The target was a plasmid stabilization protein from an Acidobacteriota bacterium, possibly a single domain of it.

Target sequence: MTRIAVRFHPEAEAEYLEALRWYRERSPMTAVRFEAEFSRSVEKIQQAPERWPRYLGDSRRFLLHQFPFEIVYQSSASLVLVLAVAHGHRRPGYWRGRV

The binder was a 126-residue nanobody, with this starting sequence: EVQLVESGGGLVQPGGSLRLSCAASGRTDSVHLMAWFRQAPGQEREFVAGIGVVFGRTLYADSVRGRFTNSRDNSKNTLYLQMNSLRAEDTAVYYCAALEVTDDDDGQLSVLKLYWGQGTLVTVSS

Co-folded model of the target and the binder:
């Protein structure tokens, strides 16, 4: 079984960690559920990087179902690079400088 | 289904150490997260460690940061909690949690199933 590598831009990793801390401070169980859906979402992207909707530029996005976040990423033959873990209220494309 | 068994609890003096274990068995291939929680008498269950493992980082509750170390042995599906510099306030029943994530019938939504162990008691007392 061959899986494409997944890496996170440092600012995308920071966005994920901030979201996780925010949920933990309000409800540890909600944070657990967020982490689980996020983890499954990354796995889905890794399994089929070209399946999910195209977005701005060369990016694609994966919308979480139970949380107001989306995973913005780019892919190549050997790598999925996560550019943002974006809350739904953020401006479209605010992450463009991360490319 | 997933079964979780905690062990390693006991009575220890302030400043002492304990190592908790949580062994997972059953259908563990769809478990996406394992974590530690604790519940002291008269209090709500609180997060201790584990969230954020996806990046190889462990998140800790502020009250245990620097004193507790979370780790996992993937070959045994076992989660460990090394507890150092124990304090009376660490007295609680410690629970292991596992979250199984699958897709629904159509693959449209993630289906979350949460499993808890029976707990292991840690008492820190002089």
């Amino acid at each position: 079984m061959t899986r494409i590598a997944v890496r996170f831009h440092p600012e995308a990793e920071a966005e994920y960690l901030e979201a996780l801390r925010w949920y933990r401070e309000r409800s540890p169980m909600t944070a657990v559920r967020f982490e689980a859906e996020f983890s499954r979402s990354v796995e889905k992207i890794q399994q089929a990087p070209e399946r999910w909707p195209r977005y701005l530029g060369d990016s694609r996005r994966f919308l979480l179902h139970q949380f107001p976040f989306e995973i913005v990423y780019q892919s190549s033959a050997s790598l999925v690079l996560v550019l943002a873990v974006a809350h739904g209220h953020r401006r479209p494309g605010y992450w463009r400088g991360r490319v | 289904e997933v079964q979780l068994v905690e062990s390693g609890g006991g009575l220890v003096q302030p400043g002492g150490s304990l190592r908790l274990s949580c062994a997972a068995s059953g259908r563990t291939d769809s478990v996406h997260l394992m974590a530690w929680f604790r519940q002291a008498p008269g209090q709500e269950r609180e997060f201790v460690a584990g969230i954020g493992v996806v990046f190889g980082r462990t998140l800790y509750a502020d009250s245990v940061r620097g004193r507790f170390t979370n780790s996992r042995d993937n070959s045994k599906n076992t989660l460990y909690l090394q507890m150092n510099s124990l304090r009376a306030e660490d007295t609680a029943v410690y629970y292991c949690a596992a979250l199984e994530v699958t897709d629904d019938d159509d693959g449209q939504l993630s289906v979350l199933k949460l499993y808890w162990g029976q707990g292991t008691l840690v008492t820190v007392s002089s």

The site was mostly helical, running from target Glu13 to Lys44, with Phe8 contributed by a strand and His65 and Gln66 by a loop. The nanobody met it with its three binding loops (CDR1, CDR2 and CDR3) and part of its framework. Numbering is sequential along each chain and follows no antibody scheme. All structures and binding changes came from computation, not from laboratory measurement. Every mutation was made in the nanobody, and each mutant was built on and compared with the best design so far, termed the reference.

The first mutant changed valine 111 to glutamate and leucine 114 to tyrosine, both in CDR3. Val111 had no consistent target contact, and Leu114 rested against target Met29. The pair was predicted to enhance binding, and became the reference. Glu111 only grazed target Gln66, as Tyr114 did Met29, while nanobody Phe47, Val54 and Leu59 gained nonpolar contacts. The benefit may have been indirect and could not be assigned to either mutation.

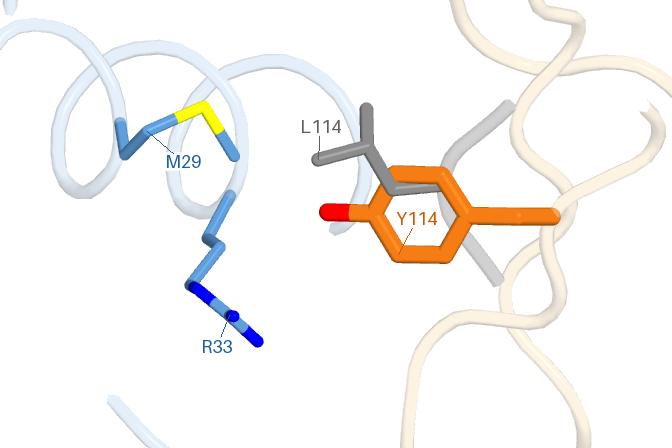
Leucine 114 to tyrosine near target Met29 and Arg33, with the old side chain in gray, the new one in orange and target residues in blue. Only one of the repeated predictions is pictured each time, with dashes for its possible hydrogen bonds; the text goes by what most predictions agree on, which may be fewer bonds.

In CDR2, arginine 57 was changed to tyrosine. The arginine had formed a salt bridge with target Glu13 and lain against Leu17. When this was modeled, the complex was stabilized, and the mutation was carried forward. Tyr57 hydrogen-bonded to Glu13, kept the Leu17 contact and added target Tyr16. An aromatic ring with a polar tip probably suited this largely nonpolar patch better than a flexible, charged chain.

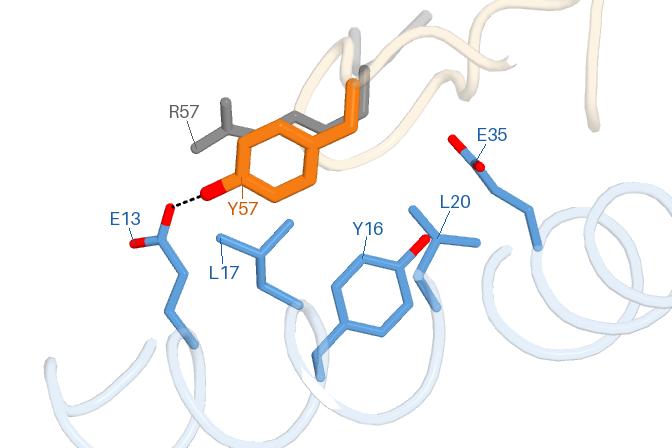
Arginine 57 to tyrosine, with target Glu13, Tyr16, Leu17 and Leu20.

Leucine 109 to tyrosine was combined with leucine 112 to glycine in CDR3. Leu109 had lightly touched target Gln66, and Leu112 target Arg33 and Ala36. The prediction was a large setback. Tyr109 lay against target Ala36, Glu37, Arg40 and Gln66, whereas Gly112 made no lasting contact. The binder shifted, and its His32 lost hydrogen bonds to target Ser39 and Glu43. Added bulk, a more flexible loop or both may have displaced it.

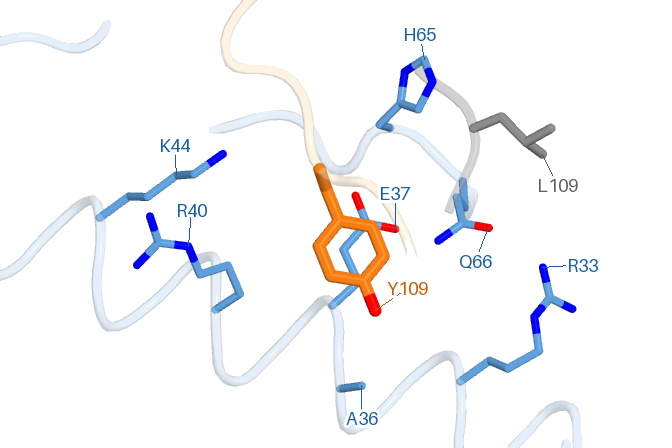
Leucine 109 to tyrosine, with the old binder laid onto the new pose, near target Ala36, Glu37, Arg40 and Gln66.

Another mutant changed phenylalanine 55 to asparagine and leucine 59 to phenylalanine in CDR2. Phe55 had contacted target Phe8, Glu13 and Tyr16, and Leu59 target Leu20, Arg24, Ala31 and Val32. Modeled binding was impaired. Asn55 retained only Tyr16, and Phe59 exchanged Arg24 for target Glu35. Loss of the ring at position 55 was a plausible cause, although this pair did not isolate it.

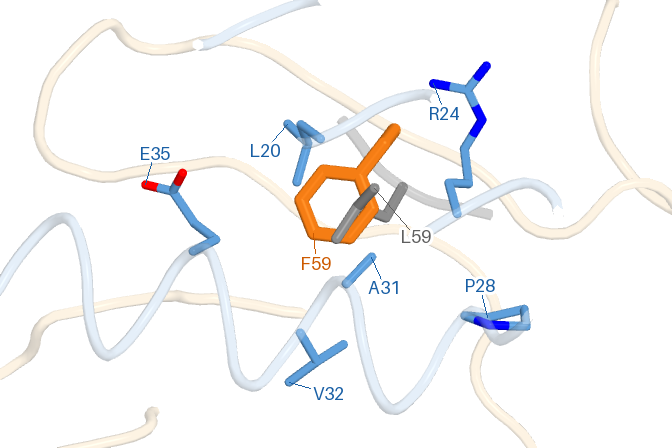
Leucine 59 to phenylalanine, with target Leu20, Arg24, Ala31, Val32 and Glu35.

Leucine 59 to phenylalanine was also paired with valine 53 to asparagine, at a CDR2 position that had only brushed target Ser39. The modeled complex was essentially unaffected, and the reference was kept. Asn53 formed a hydrogen bond with Ser39 and a backbone hydrogen bond with target Glu35, while Phe59 lost target Leu20. Either both mutations were tolerated or their effects canceled. The former would point to Asn55 as the cause of the preceding loss.

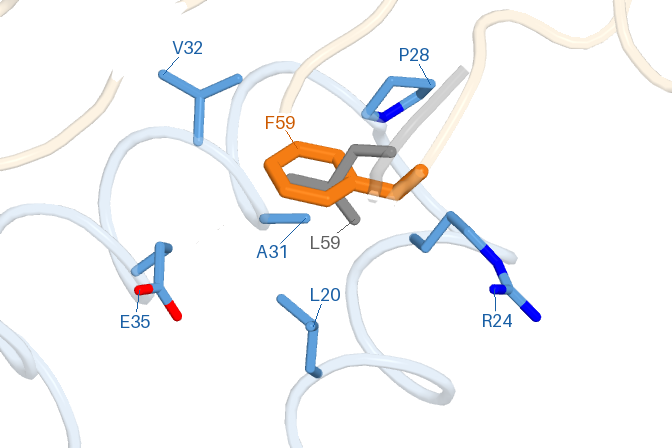
Leucine 59 to phenylalanine in the mutant carrying Asn53, with target Leu20, Arg24, Ala31 and Val32.

In CDR1, histidine 32 was changed to phenylalanine. The histidine had sat against target Ala36, Ser39 and Arg40, with a hydrogen bond to Glu43 and a backbone hydrogen bond to Ser39. The result was a major predicted setback. Phe32 still touched Ser39, Arg40 and Glu43 but made neither bond. A ring without polar atoms probably could not satisfy the Glu43 carboxylate.

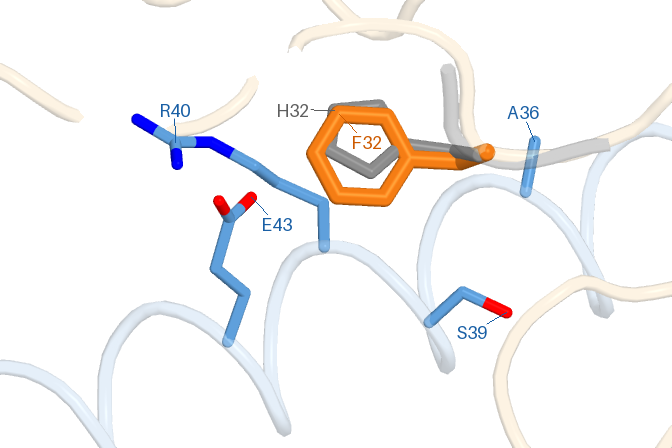
Histidine 32 to phenylalanine, with target Ala36, Ser39, Arg40 and Glu43.

Leucine 112, at the margin of target Arg33 and Ala36, was changed to methionine. This appeared to weaken binding in the model. Met112 made fuller contact with both residues, so the contacts did not explain the loss.

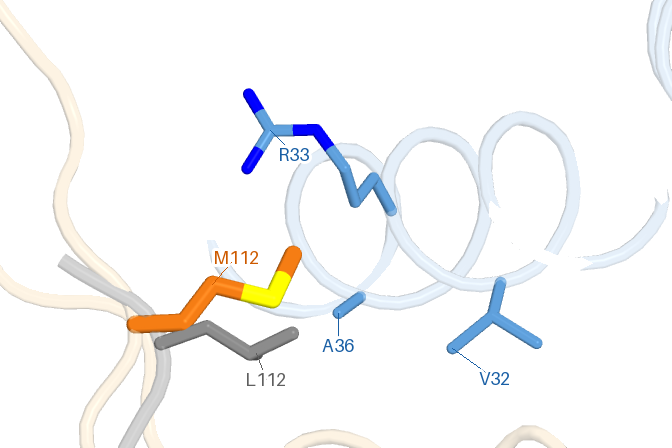
Leucine 112 to methionine, with target Val32, Arg33 and Ala36.

Isoleucine 51 to glycine was combined with phenylalanine 55 to leucine in CDR2. Ile51 had no regular target contact, whereas Phe55 met target Phe8, Glu13 and Tyr16. When the pair was modeled, the complex was strongly destabilized. Leu55 kept those partners and added target Leu17, and Gly51 grazed target Glu35, but nanobody Phe47 lost target Met29 and Val32. Removing Ile51 may have loosened the base of the loop, or leucine may have replaced the ring poorly.

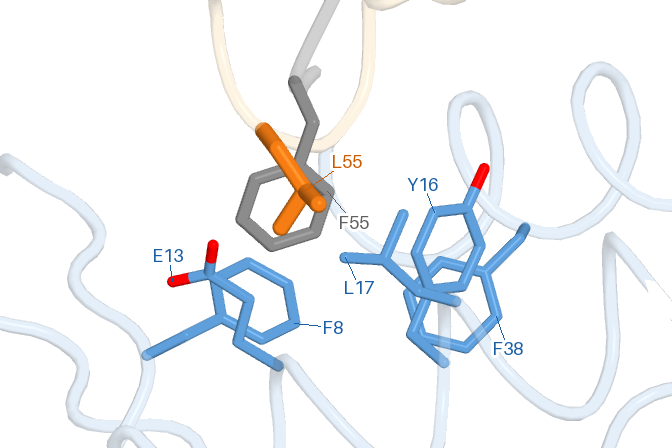
Phenylalanine 55 to leucine, with target Phe8, Glu13, Tyr16 and Leu17.

Histidine 32 to valine was tested with tyrosine 57 to methionine. The original side chains had hydrogen-bonded to target Glu43 and Glu13, respectively. In prediction, this was a severe setback. Val32 of the nanobody reached only target Ala36 and Ser39, and Met57 kept target Tyr16 and Leu17 without bonding to Glu13. Both glutamates thus lost a polar partner, a likely cost that could not be divided between the mutations.

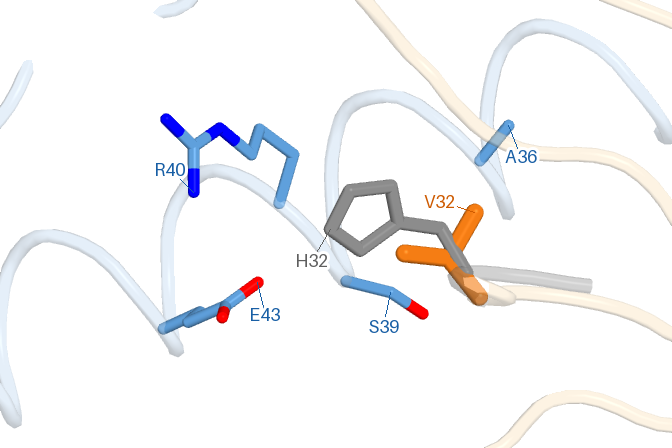
Histidine 32 to valine, with target Ala36, Ser39, Arg40 and Glu43.

Phenylalanine 55, which lay against target Phe8, Glu13 and Tyr16, was changed to aspartate. Predicted binding fell sharply. Asp55 hydrogen-bonded to Tyr16 but lost the other partners and sat close to the like charge of target Glu35. Neighboring nanobody Val54 also lost target Phe8 and Phe38. Charge repulsion and the loss of nonpolar contact probably outweighed the new bond.

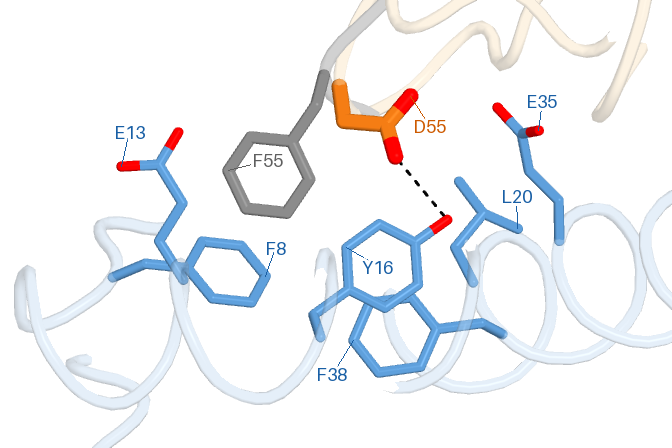
Phenylalanine 55 to aspartate, with target Phe8, Glu13, Tyr16, Glu35 and Phe38.

Tyrosine 114, in light contact with target Met29, was changed to phenylalanine. The modeled complex was destabilized. Phe114 sat more closely against Met29, while nanobody Phe47 lost that residue. The hydroxyl seemed to be useful, although no hydrogen bond to the target accounted for it.

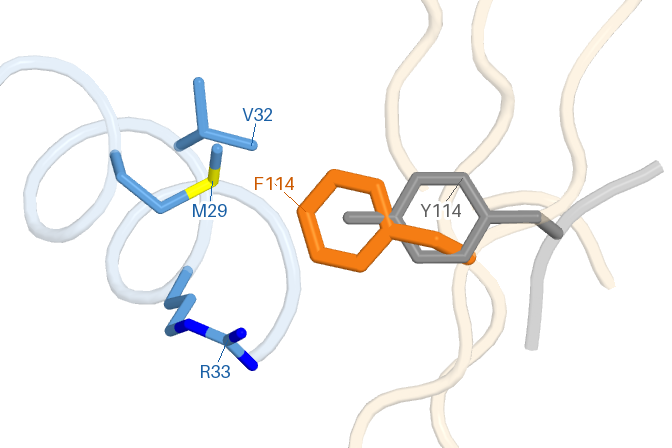
Tyrosine 114 to phenylalanine, with target Met29, Val32 and Arg33.

In CDR2, glycine 52 to proline was combined with tyrosine 57 to arginine. Gly52 had skimmed target Glu35, and Tyr57 had engaged target Glu13, Tyr16 and Leu17. The computed outcome was a setback. Pro52 pressed against Glu35, Arg57 restored the Glu13 salt bridge, and the loop gained backbone hydrogen bonds, but nanobody His32 lost target Ala36. Because arginine had already fared worse than tyrosine here, the reversion may have been sufficient, leaving the effect of proline unresolved.

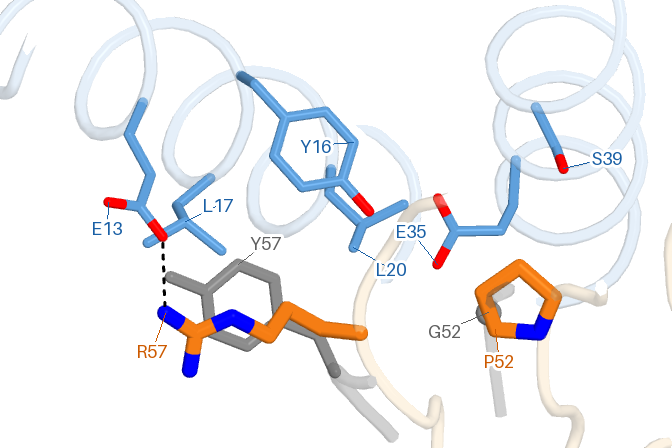
Glycine 52 to proline and tyrosine 57 to arginine, with target Glu13, Tyr16, Leu17 and Glu35.

In CDR3, aspartate 103 was changed to leucine. The aspartate had formed salt bridges with target Arg40 and Lys44. The mutation was predicted to impair binding greatly. Leu103 touched both residues and target Phe62 but could not pair with the positive charges, which suggested that charge mattered more here than nonpolar contact.

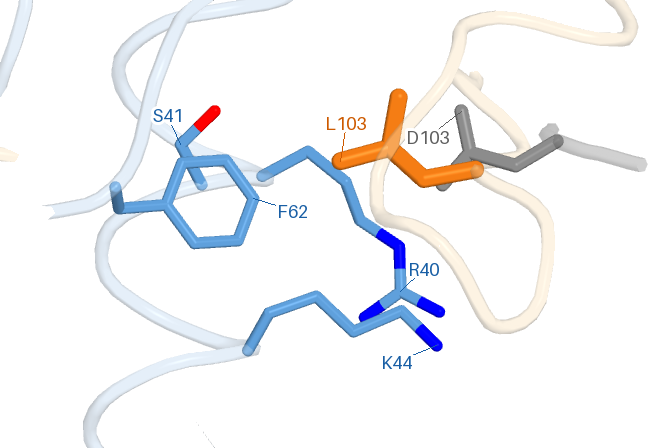
Aspartate 103 to leucine, with target Arg40, Lys44 and Phe62.

Phenylalanine 55 was also changed to tyrosine, adding a hydroxyl to the ring beside target Phe8, Glu13 and Tyr16. When this was modeled, the complex lost stability. Tyr55 kept the same partners and gained no hydrogen bond, while nanobody Val54 lost target Phe38 and Leu59 lost target Arg24. The hydroxyl may have crowded a patch that the plain ring already fitted.

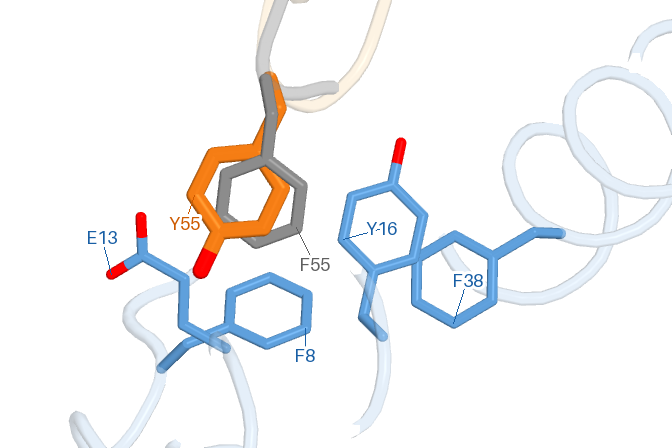
Phenylalanine 55 to tyrosine, with target Phe8, Glu13, Tyr16 and Phe38.

Glycine 52, which only just reached target Glu35, was changed to aspartate. This amounted to a predicted setback. Asp52 formed a hydrogen bond with target Tyr16 and a backbone hydrogen bond with Glu35, but brought its negative charge close to that glutamate. Nanobody Tyr57 also lost Tyr16. Repulsion and limited room were the likely reasons.

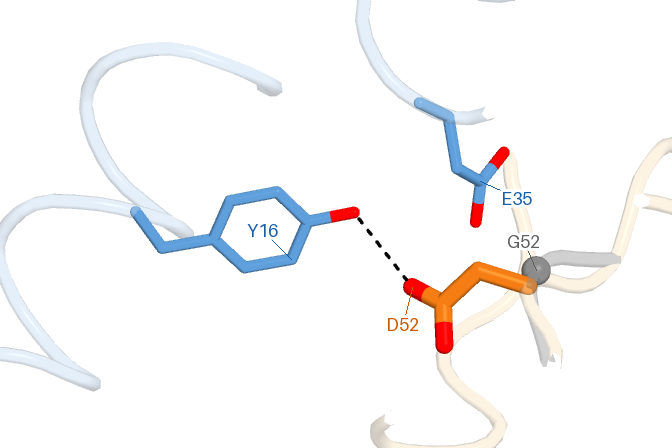
Glycine 52 to aspartate, with target Tyr16 and Glu35.

Valine 54 to isoleucine in CDR2 was combined with leucine 109 to proline in CDR3. Val54 had nestled among target Phe8, Phe38, Ser39 and Val42, and Leu109 had glanced off target Gln66. The pair appeared to enhance modeled binding, and became the reference. Ile54 kept the same partners, and Pro109 lay against target Glu37, Arg40 and His65, although nanobody His32 lost its backbone bond to Ser39. Isoleucine may have filled its pocket better and proline may have stiffened the loop, but neither was tested alone.

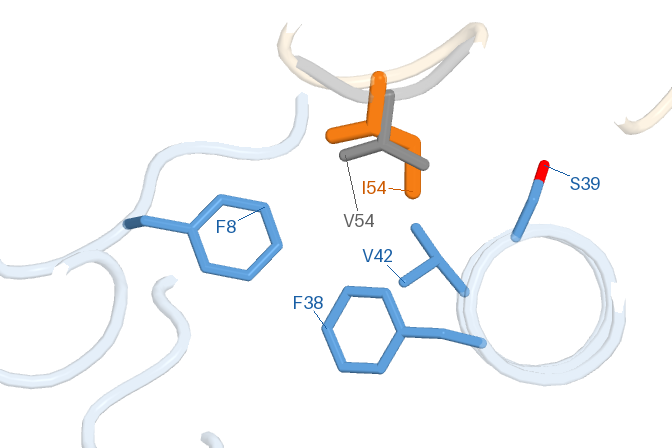
Valine 54 to isoleucine, with target Phe8, Phe38, Ser39 and Val42.

This mutant was the best design overall, with a confidently modeled interface and much better predicted binding than the starting nanobody. It carried Ile54, Tyr57, Pro109, Glu111 and Tyr114.

Final sequence: EVQLVESGGGLVQPGGSLRLSCAASGRTDSVHLMAWFRQAPGQEREFVAGIGVIFGYTLYADSVRGRFTNSRDNSKNTLYLQMNSLRAEDTAVYYCAALEVTDDDDGQPSELKYYWGQGTLVTVSS

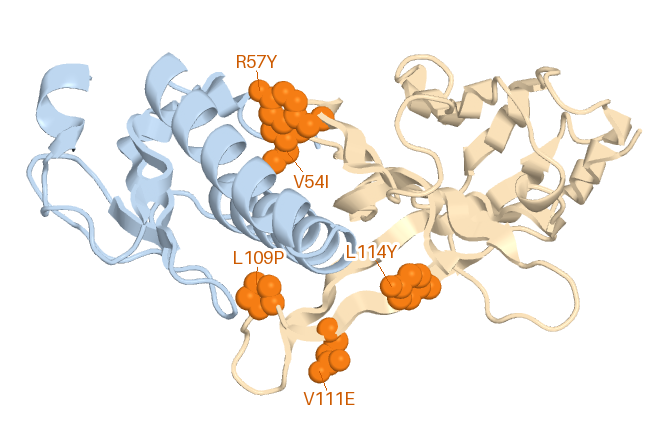
The final complex, with the target in pale blue, the binder in pale orange and side chains that differ from the start as orange spheres.

Overall, the predictions favored a binder that covered the target's nonpolar patch with CDR2: a branched aliphatic residue at position 54 against target Phe8, Phe38 and Val42, phenylalanine at 55 against Phe8 and Tyr16, and tyrosine at 57 spanning Tyr16 and Leu17 while bonding to Glu13. Nanobody Leu33, Phe47 and Leu59 extended the nonpolar contact around target Val32. The charged end of the site favored polar partners, namely histidine at 32 for target Glu43 and aspartate at 103 for target Arg40 and Lys44. Elsewhere in CDR3, leucine was preferred to methionine at 112 and tyrosine to phenylalanine at 114, while Pro109 and Glu111 were supported only as members of pairs.

The predictions argued against nonpolar residues at 32 or 103, acidic residues at 52 or 55 near target Glu35, and even an added hydroxyl at 55. Glycine at 51 or 112 also warranted caution, although each was tested only alongside another mutation. Extra contacts or hydrogen bonds did not by themselves improve predicted binding.